# Substitutions in a minibinder against an anti-sigma factor antagonist

The starting design was a helical minibinder of 67 residues, modelled against an anti-sigma factor antagonist from Actinomycetota.

Target sequence: MAAHSLSLEVDRREDGAPCLIVGGEIDLSTAPALEEAAGALLDERPNTLVLDFAGVPFCDSSGIGVLVRLYNRATVIGCRLVVRRPTVNVRGVLDMTSLTRVLRIDGDQPDASPTT

Starting binder sequence: HLSPGERAFRAYLREEDPEYDQYPPDFQQFLVDFWRDYVRRKFEAGEVIDEDEVFSLAEQAYEAQNQ

Modelled complex:
Amino acid sequence: MAAHSLSLEVDRREDGAPCLIVGGEIDLSTAPALEEAAGALLDERPNTLVLDFAGVPFCDSSGIGVLVRLYNRATVIGCRLVVRRPTVNVRGVLDMTSLTRVLRIDGDQPDASPTT
Amino acid sequence: HLSPGERAFRAYLREEDPEYDQYPPDFQQFLVDFWRDYVRRKFEAGEVIDEDEVFSLAEQAYEAQNQ
């Protein structure tokens, strides 16, 4: 039994864009599940894929690798990969790696709200 | 001491380049800075990140400045 697991839920926005709602830590044990779920959505060749990271408190080197590979796959098919509501820790990782393009989501990012 | 984000990033670079731990510390730092600039440019251009390319270009640039 894995010590960590991800909650992965697909939600479709009203314009039809898939949104993968992620809950839990992204690390070596959970990253493959994230990549598989997002990859399946990319196989549909959407115009945009949203990764909702409000429930992601932690992301390590494995998560960076997944995001790079997902970015490449999305770019090849002309899909915009968007990270929505990154937590402070995840935002720090994205800033440090310069994956900042995926941080741009209009709307509030309430630091004081219960967005775990 | 490194921030958690920088620690994760350096671990990622180490995993992608088996020779990373053999590099002198100033090249390790150069690679971090080079990667960040490379990725930013790729995002701005809508182009893929080619990990073999970025490590090769970083090594070439580092060697050139140490002449």

The binder met the target with its first two helices and the loop after them. On helix 1, E6 and F9 lay against target M96, with F9 also reaching T97. A8 touched target D60, Y12 covered S61, I64 and G65, and E15 hydrogen-bonded to S61.

On helix 2, W35 rested on target V68, and R36 hydrogen-bonded to the backbone of D95 and M96. V39 sat against target S98, and F43 against Y71 and R101. The binder's loop residues E47, V48 and I49 ran along the target helix bearing V68, Y71, N72 and T75.

All structures and binding effects described here are computational predictions, which only experiments could confirm. Each design was made from the best one so far, called the template, and compared with it. Substitutions always refer to binder residues.

## A8E

A8E left computed binding about where it was. On helix 1, the alanine had touched target D60. The glutamate kept that contact and added a hydrogen bond to the backbone of target S61. Placing a carboxylate beside an aspartate may have cost as much as the new bond offered. The template kept A8.

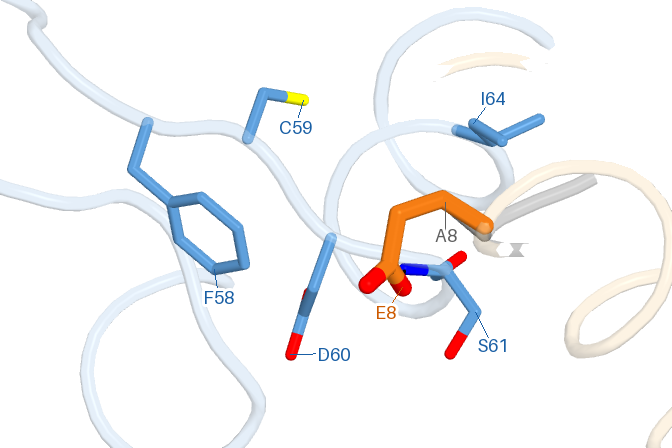
A8E beside target D60 and S61, with the old side chain in gray, the new one in orange and target residues in blue. Here and below, any dashes link polar atoms that lie close in one sampled model; the text counts only contacts that most of the models share.

## F9Y and Y12F

With F9Y and Y12F together, computed binding fell sharply. The pair added a hydroxyl to one helix 1 ring and removed one from the other. Y9 still lay on target M96 and T97, and F12 on S61, I64 and G65. Elsewhere, binder R40 gained contact with target R101, while binder R36 lost its hydrogen bond to the D95 backbone.

A hydroxyl might be poorly accommodated near M96, or missed near S61, but neither substitution was tested alone. Both were dropped.

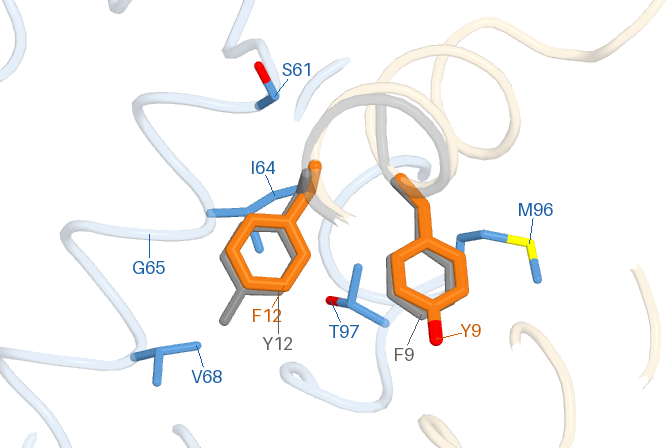
F9Y and Y12F, with target S61, I64, G65, V68, M96 and T97.

## E6D and E15M

Computed binding went down with E6D and E15M, both on helix 1. The shorter D6 still touched target M96, whereas M15 could not replace the glutamate's hydrogen bond and only grazed target S61. That lost bond was one possible cause. Another was the aspartate, which generally suits a helix less well than glutamate. The template stayed as it was.

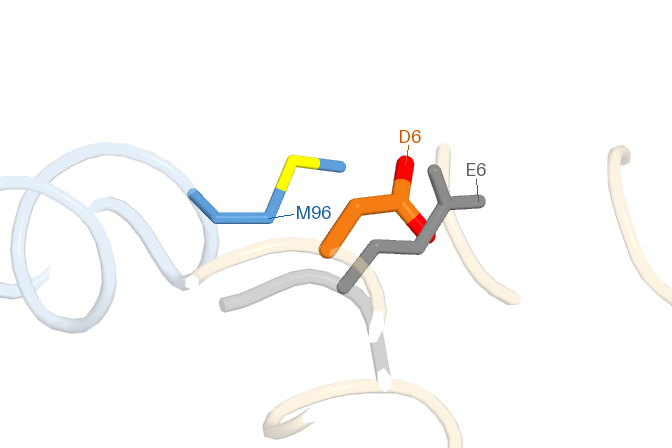
E6D next to target M96.

## Y12Q and V39N

Combining Y12Q and V39N drove computed binding far down. Y12 on helix 1 had covered target S61, I64 and G65, and V39 on helix 2 had rested against S98. The new complex could not be placed with confidence, so its contacts were unknown. Losing a broad ring over a small glycine and a nonpolar isoleucine was a plausible cause, though the polar asparagine could also have contributed. Neither was kept.

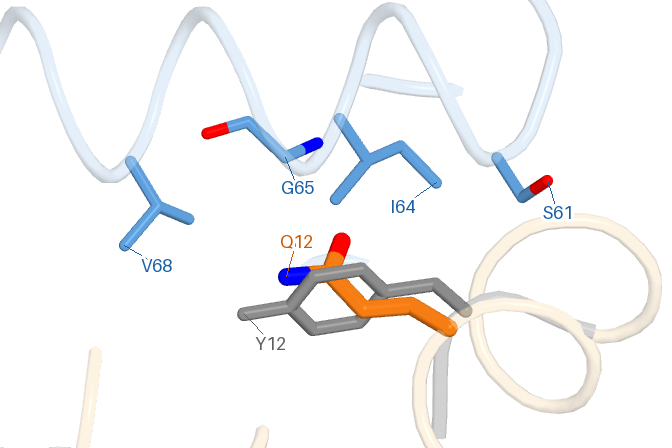
Y12Q overlaid on the earlier design's pose, with target S61, I64, G65 and V68.

## G5P and Q22S

G5P and Q22S together raised computed binding. Near the start of helix 1, the glycine had only brushed target V93 and M96, while the proline settled against G92 and V93. Position 22, in a loop, made no lasting contact with the target before or after.

Proline is often comfortable in a helix's first turn, where it can stiffen the backbone and offer a compact nonpolar surface. That made it the likelier contributor, although its effect was not separated from the serine's. This design became the template, carrying both substitutions.

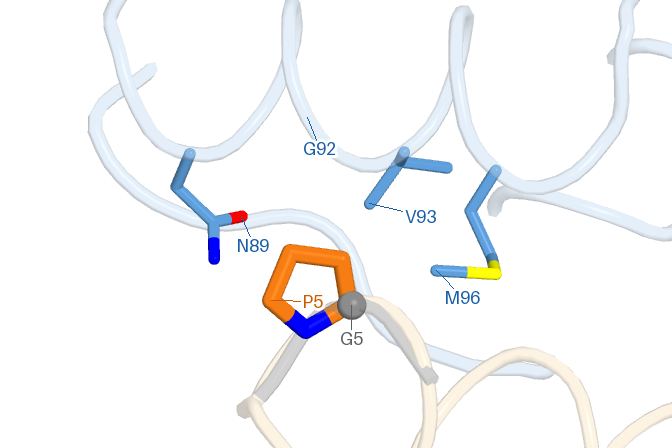
G5P near target N89, G92, V93 and M96.

## E15A

Computed binding held steady with E15A. The glutamate's hydrogen bond to target S61 disappeared, and the alanine found no consistent partner. The bond therefore seemed dispensable, perhaps because water could satisfy both groups equally well. This also cast doubt on its loss as the explanation for the E6D and E15M result. E15 remained in the template.

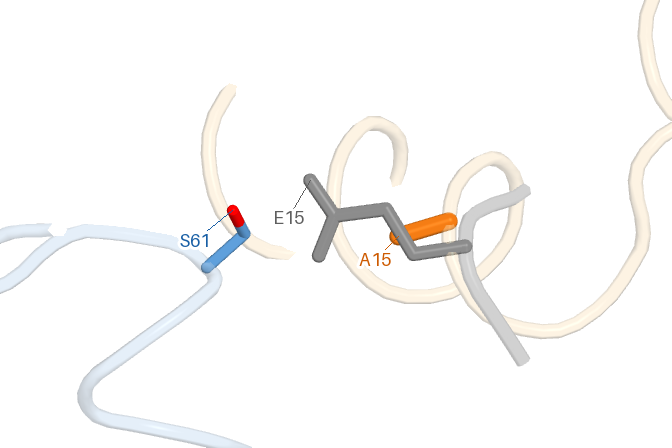
E15A beside target S61.

## V39A

Computed binding went up with V39A. The valine on helix 2 had pressed against target S98, but the alanine made only glancing contact with T97. Elsewhere, binder F9 gained contact with target I64, and binder F43 lost contact with R101.

A smaller side chain may have let the helices settle more comfortably onto the target, and alanine also favors a helix more than the branched valine does. A39 was carried forward in the new template.

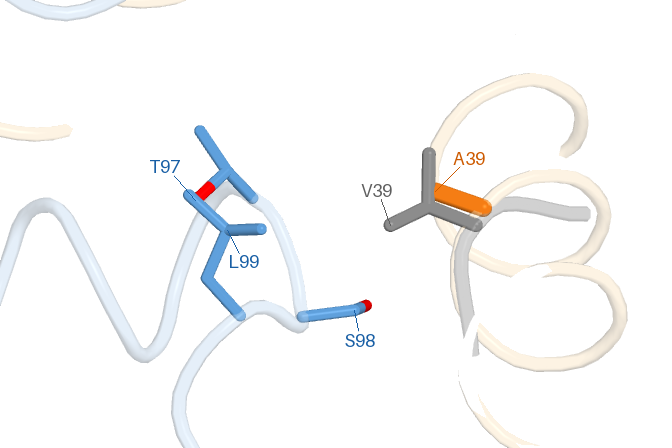
V39A facing target T97, S98 and L99.

## K42Q

K42Q made no appreciable difference to computed binding. Lysine and glutamine alike only skimmed target Y71 from helix 2, which suggested that the positive charge did little for the interface. The template retained K42.

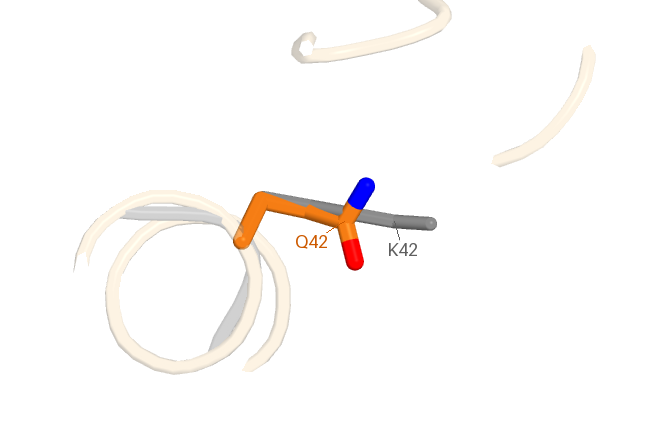
K42Q, with no target residue near enough to be drawn.

## E15D

With E15D, computed binding was essentially unchanged. The aspartate, though shorter, preserved the hydrogen bond to target S61. Since alanine had done about as well without that bond, this helix 1 position appeared to be permissive. The substitution was not adopted.

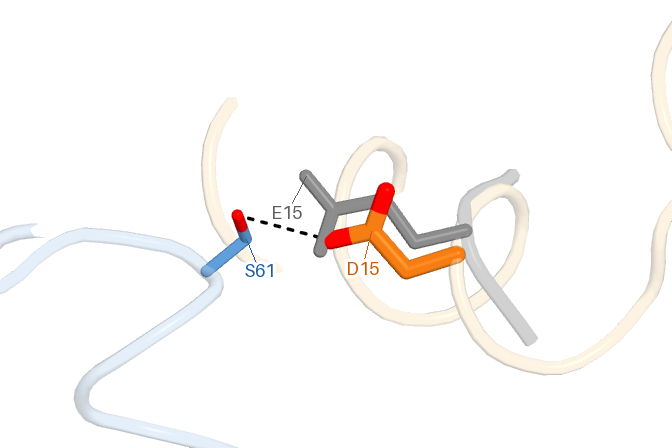
E15D beside target S61.

## P5L

P5L sent computed binding steeply down. The leucine touched the same target residues as the proline, G92 and V93, so the contacts alone did not explain the drop. Proline's compact shape or its restraint on the start of helix 1 may have mattered more than nonpolar surface. P5 stayed.

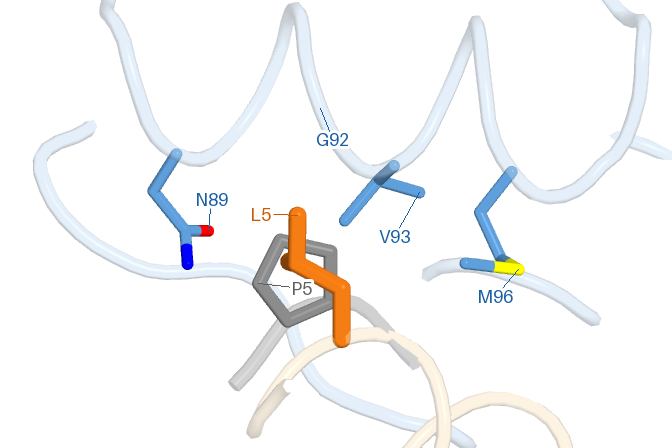
P5L near target N89, G92, V93 and M96.

## F43M

F43M brought computed binding up. In the template, this helix 2 phenylalanine lay against target Y71, S98, L99 and V102. The methionine kept Y71 and L99, gave up the other two and reached R101. Meanwhile, binder E51 on helix 3 came into contact with target V68, and binder F9 lost its contact with I64.

The site may have preferred a nonpolar side chain less bulky than an aromatic ring. The design carrying M43 became the template.

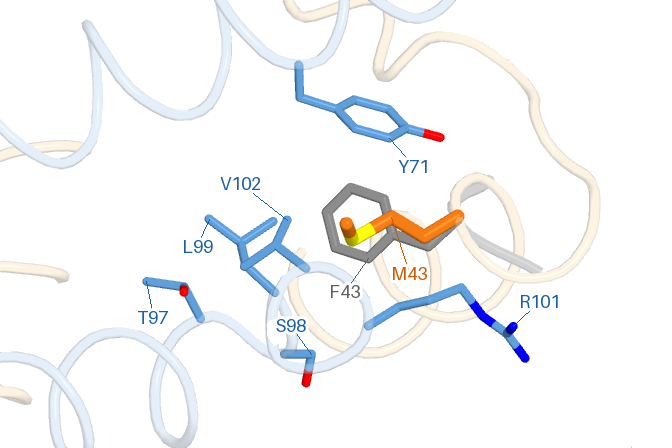
F43M among target Y71, T97, S98, L99, R101 and V102.

## E47G

Computed binding scarcely moved with E47G. This loop residue hydrogen-bonded to target Y71 through its own backbone, and the glycine did the same. Removing the side chain apparently cost little because the main chain made the contact. The template kept E47.

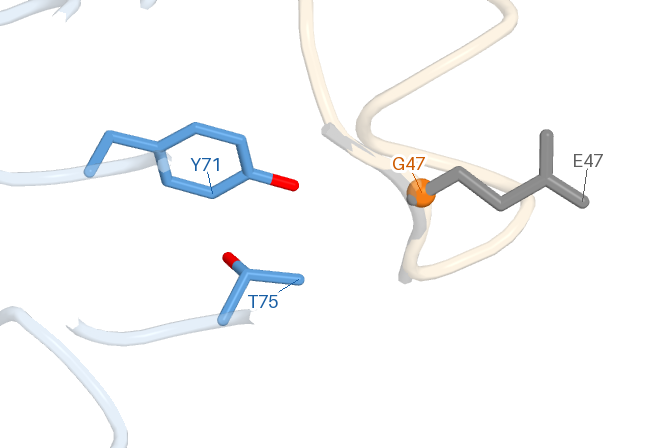
E47G alongside target Y71 and T75.

## E44Q

E44Q left computed binding level with the template's. The glutamate on helix 2 was only in marginal contact with target R101, as was the glutamine. Opposite charges might suggest a salt bridge, but the neutral replacement gave no sign that one mattered. E44 was retained.

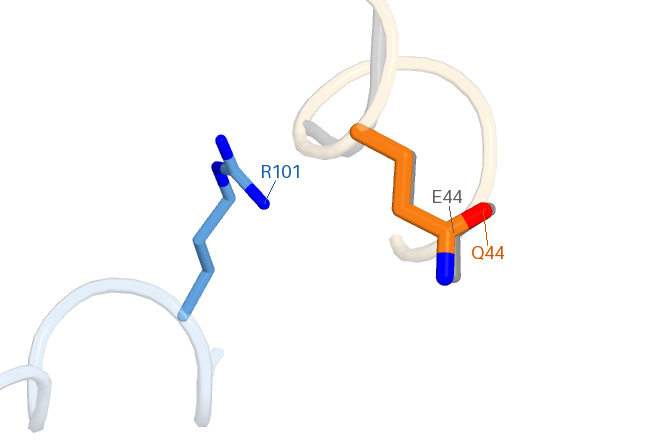
E44Q near target R101.

## M43V

After M43V, computed binding stayed much the same. The valine kept the methionine's contacts with target Y71 and R101, lost L99, and added a hydrogen bond from its backbone to R101. Valine's similar showing suggested that methionine's length and flexibility were not essential, and that shedding the ring had been the useful change. M43 remained.

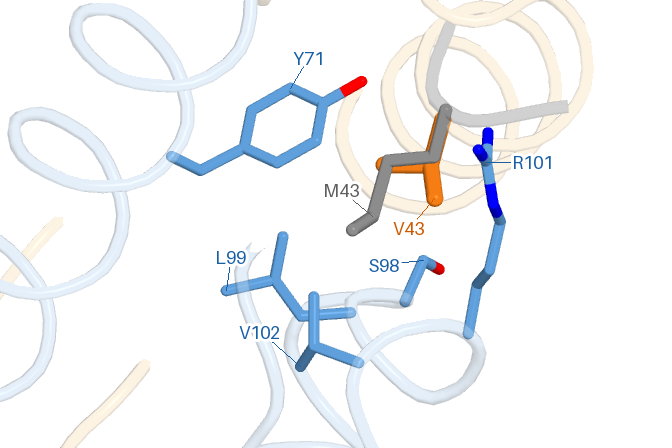
M43V among target Y71, S98, L99, R101 and V102.

## F9M

F9M lowered computed binding. The methionine on helix 1 still met target M96 and T97, so no change of partners accounted for the loss. A flat, rigid ring probably fitted this surface better than a flexible chain did, even though the same exchange had helped at position 43. The template kept F9.

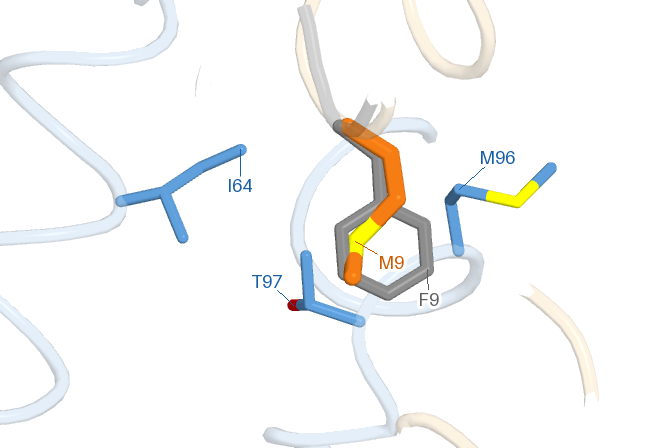
F9M with target I64, M96 and T97.

## P5T and E6V

The pair P5T and E6V took computed binding down. T5 stayed on target G92 and V93, and V6 on M96, leaving the contacts uninformative. Both new residues branch close to the backbone, which may have unsettled the start of helix 1. The result agreed with a preference for proline at position 5, but the valine could have shared responsibility. Both were discarded.

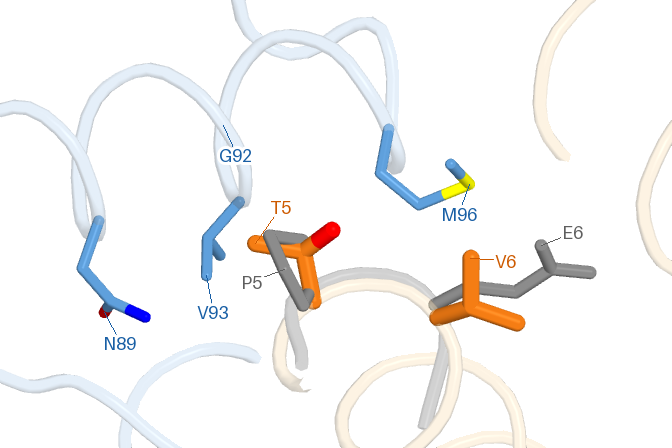
P5T and E6V near target N89, G92, V93 and M96.

## E47P

Computed binding dropped heavily with E47P. No reliable pose emerged, so the fate of the backbone hydrogen bond to target Y71 could not be seen. Proline lacks a backbone NH and restricts the shapes a loop can take. Since glycine had been tolerated here, a disturbed backbone was a likelier explanation than the missing glutamate side chain. The template was unchanged.

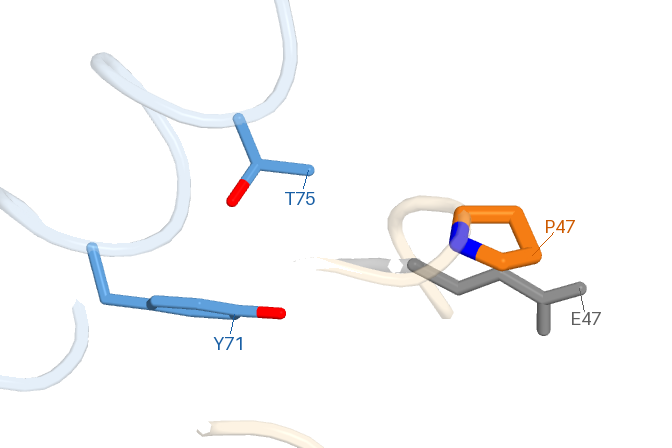
E47P overlaid on the earlier design's pose, with target Y71 and T75.

## The final design

The best design overall was the one that introduced F43M, and it also carried G5P, Q22S and V39A. Its computed binding was far above that of the starting design, and its interface was predicted with confidence.

Final binder sequence: HLSPPERAFRAYLREEDPEYDSYPPDFQQFLVDFWRDYARRKMEAGEVIDEDEVFSLAEQAYEAQNQ

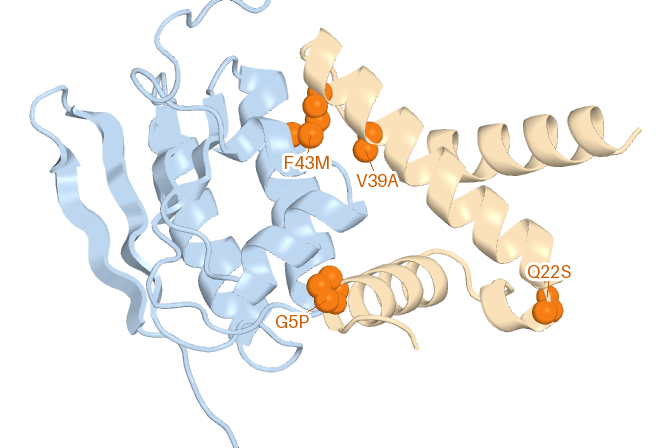
The whole final complex, with the target in pale blue, the binder in pale orange and side chains that differ from the start as orange spheres.

## What this target wants from a binder

On helix 1, the predictions favored proline at position 5 against target G92 and V93, and phenylalanine at position 9 against M96 and T97. They also supported keeping Y12 over target S61, I64 and G65, and E6 against M96, though those two were only changed alongside other residues.

On helix 2, the predictions favored less bulk: alanine at position 39, and methionine or valine at position 43 against target Y71 and R101. W35 on target V68 and T97, and R36 on the backbone of D95 and M96, stayed in the modelled interface but were never varied. The same held for V48 and I49 along the target's Y71 helix. Position 47 seemed to need a backbone able to hydrogen-bond to Y71, more than any particular side chain.

The polar substitutions tried singly at positions 8, 15, 42 and 44 made little predicted difference. The predictions argued against leucine at position 5, methionine at 9 and proline at 47, and against the pairs F9Y with Y12F, E6D with E15M, Y12Q with V39N, and P5T with E6V.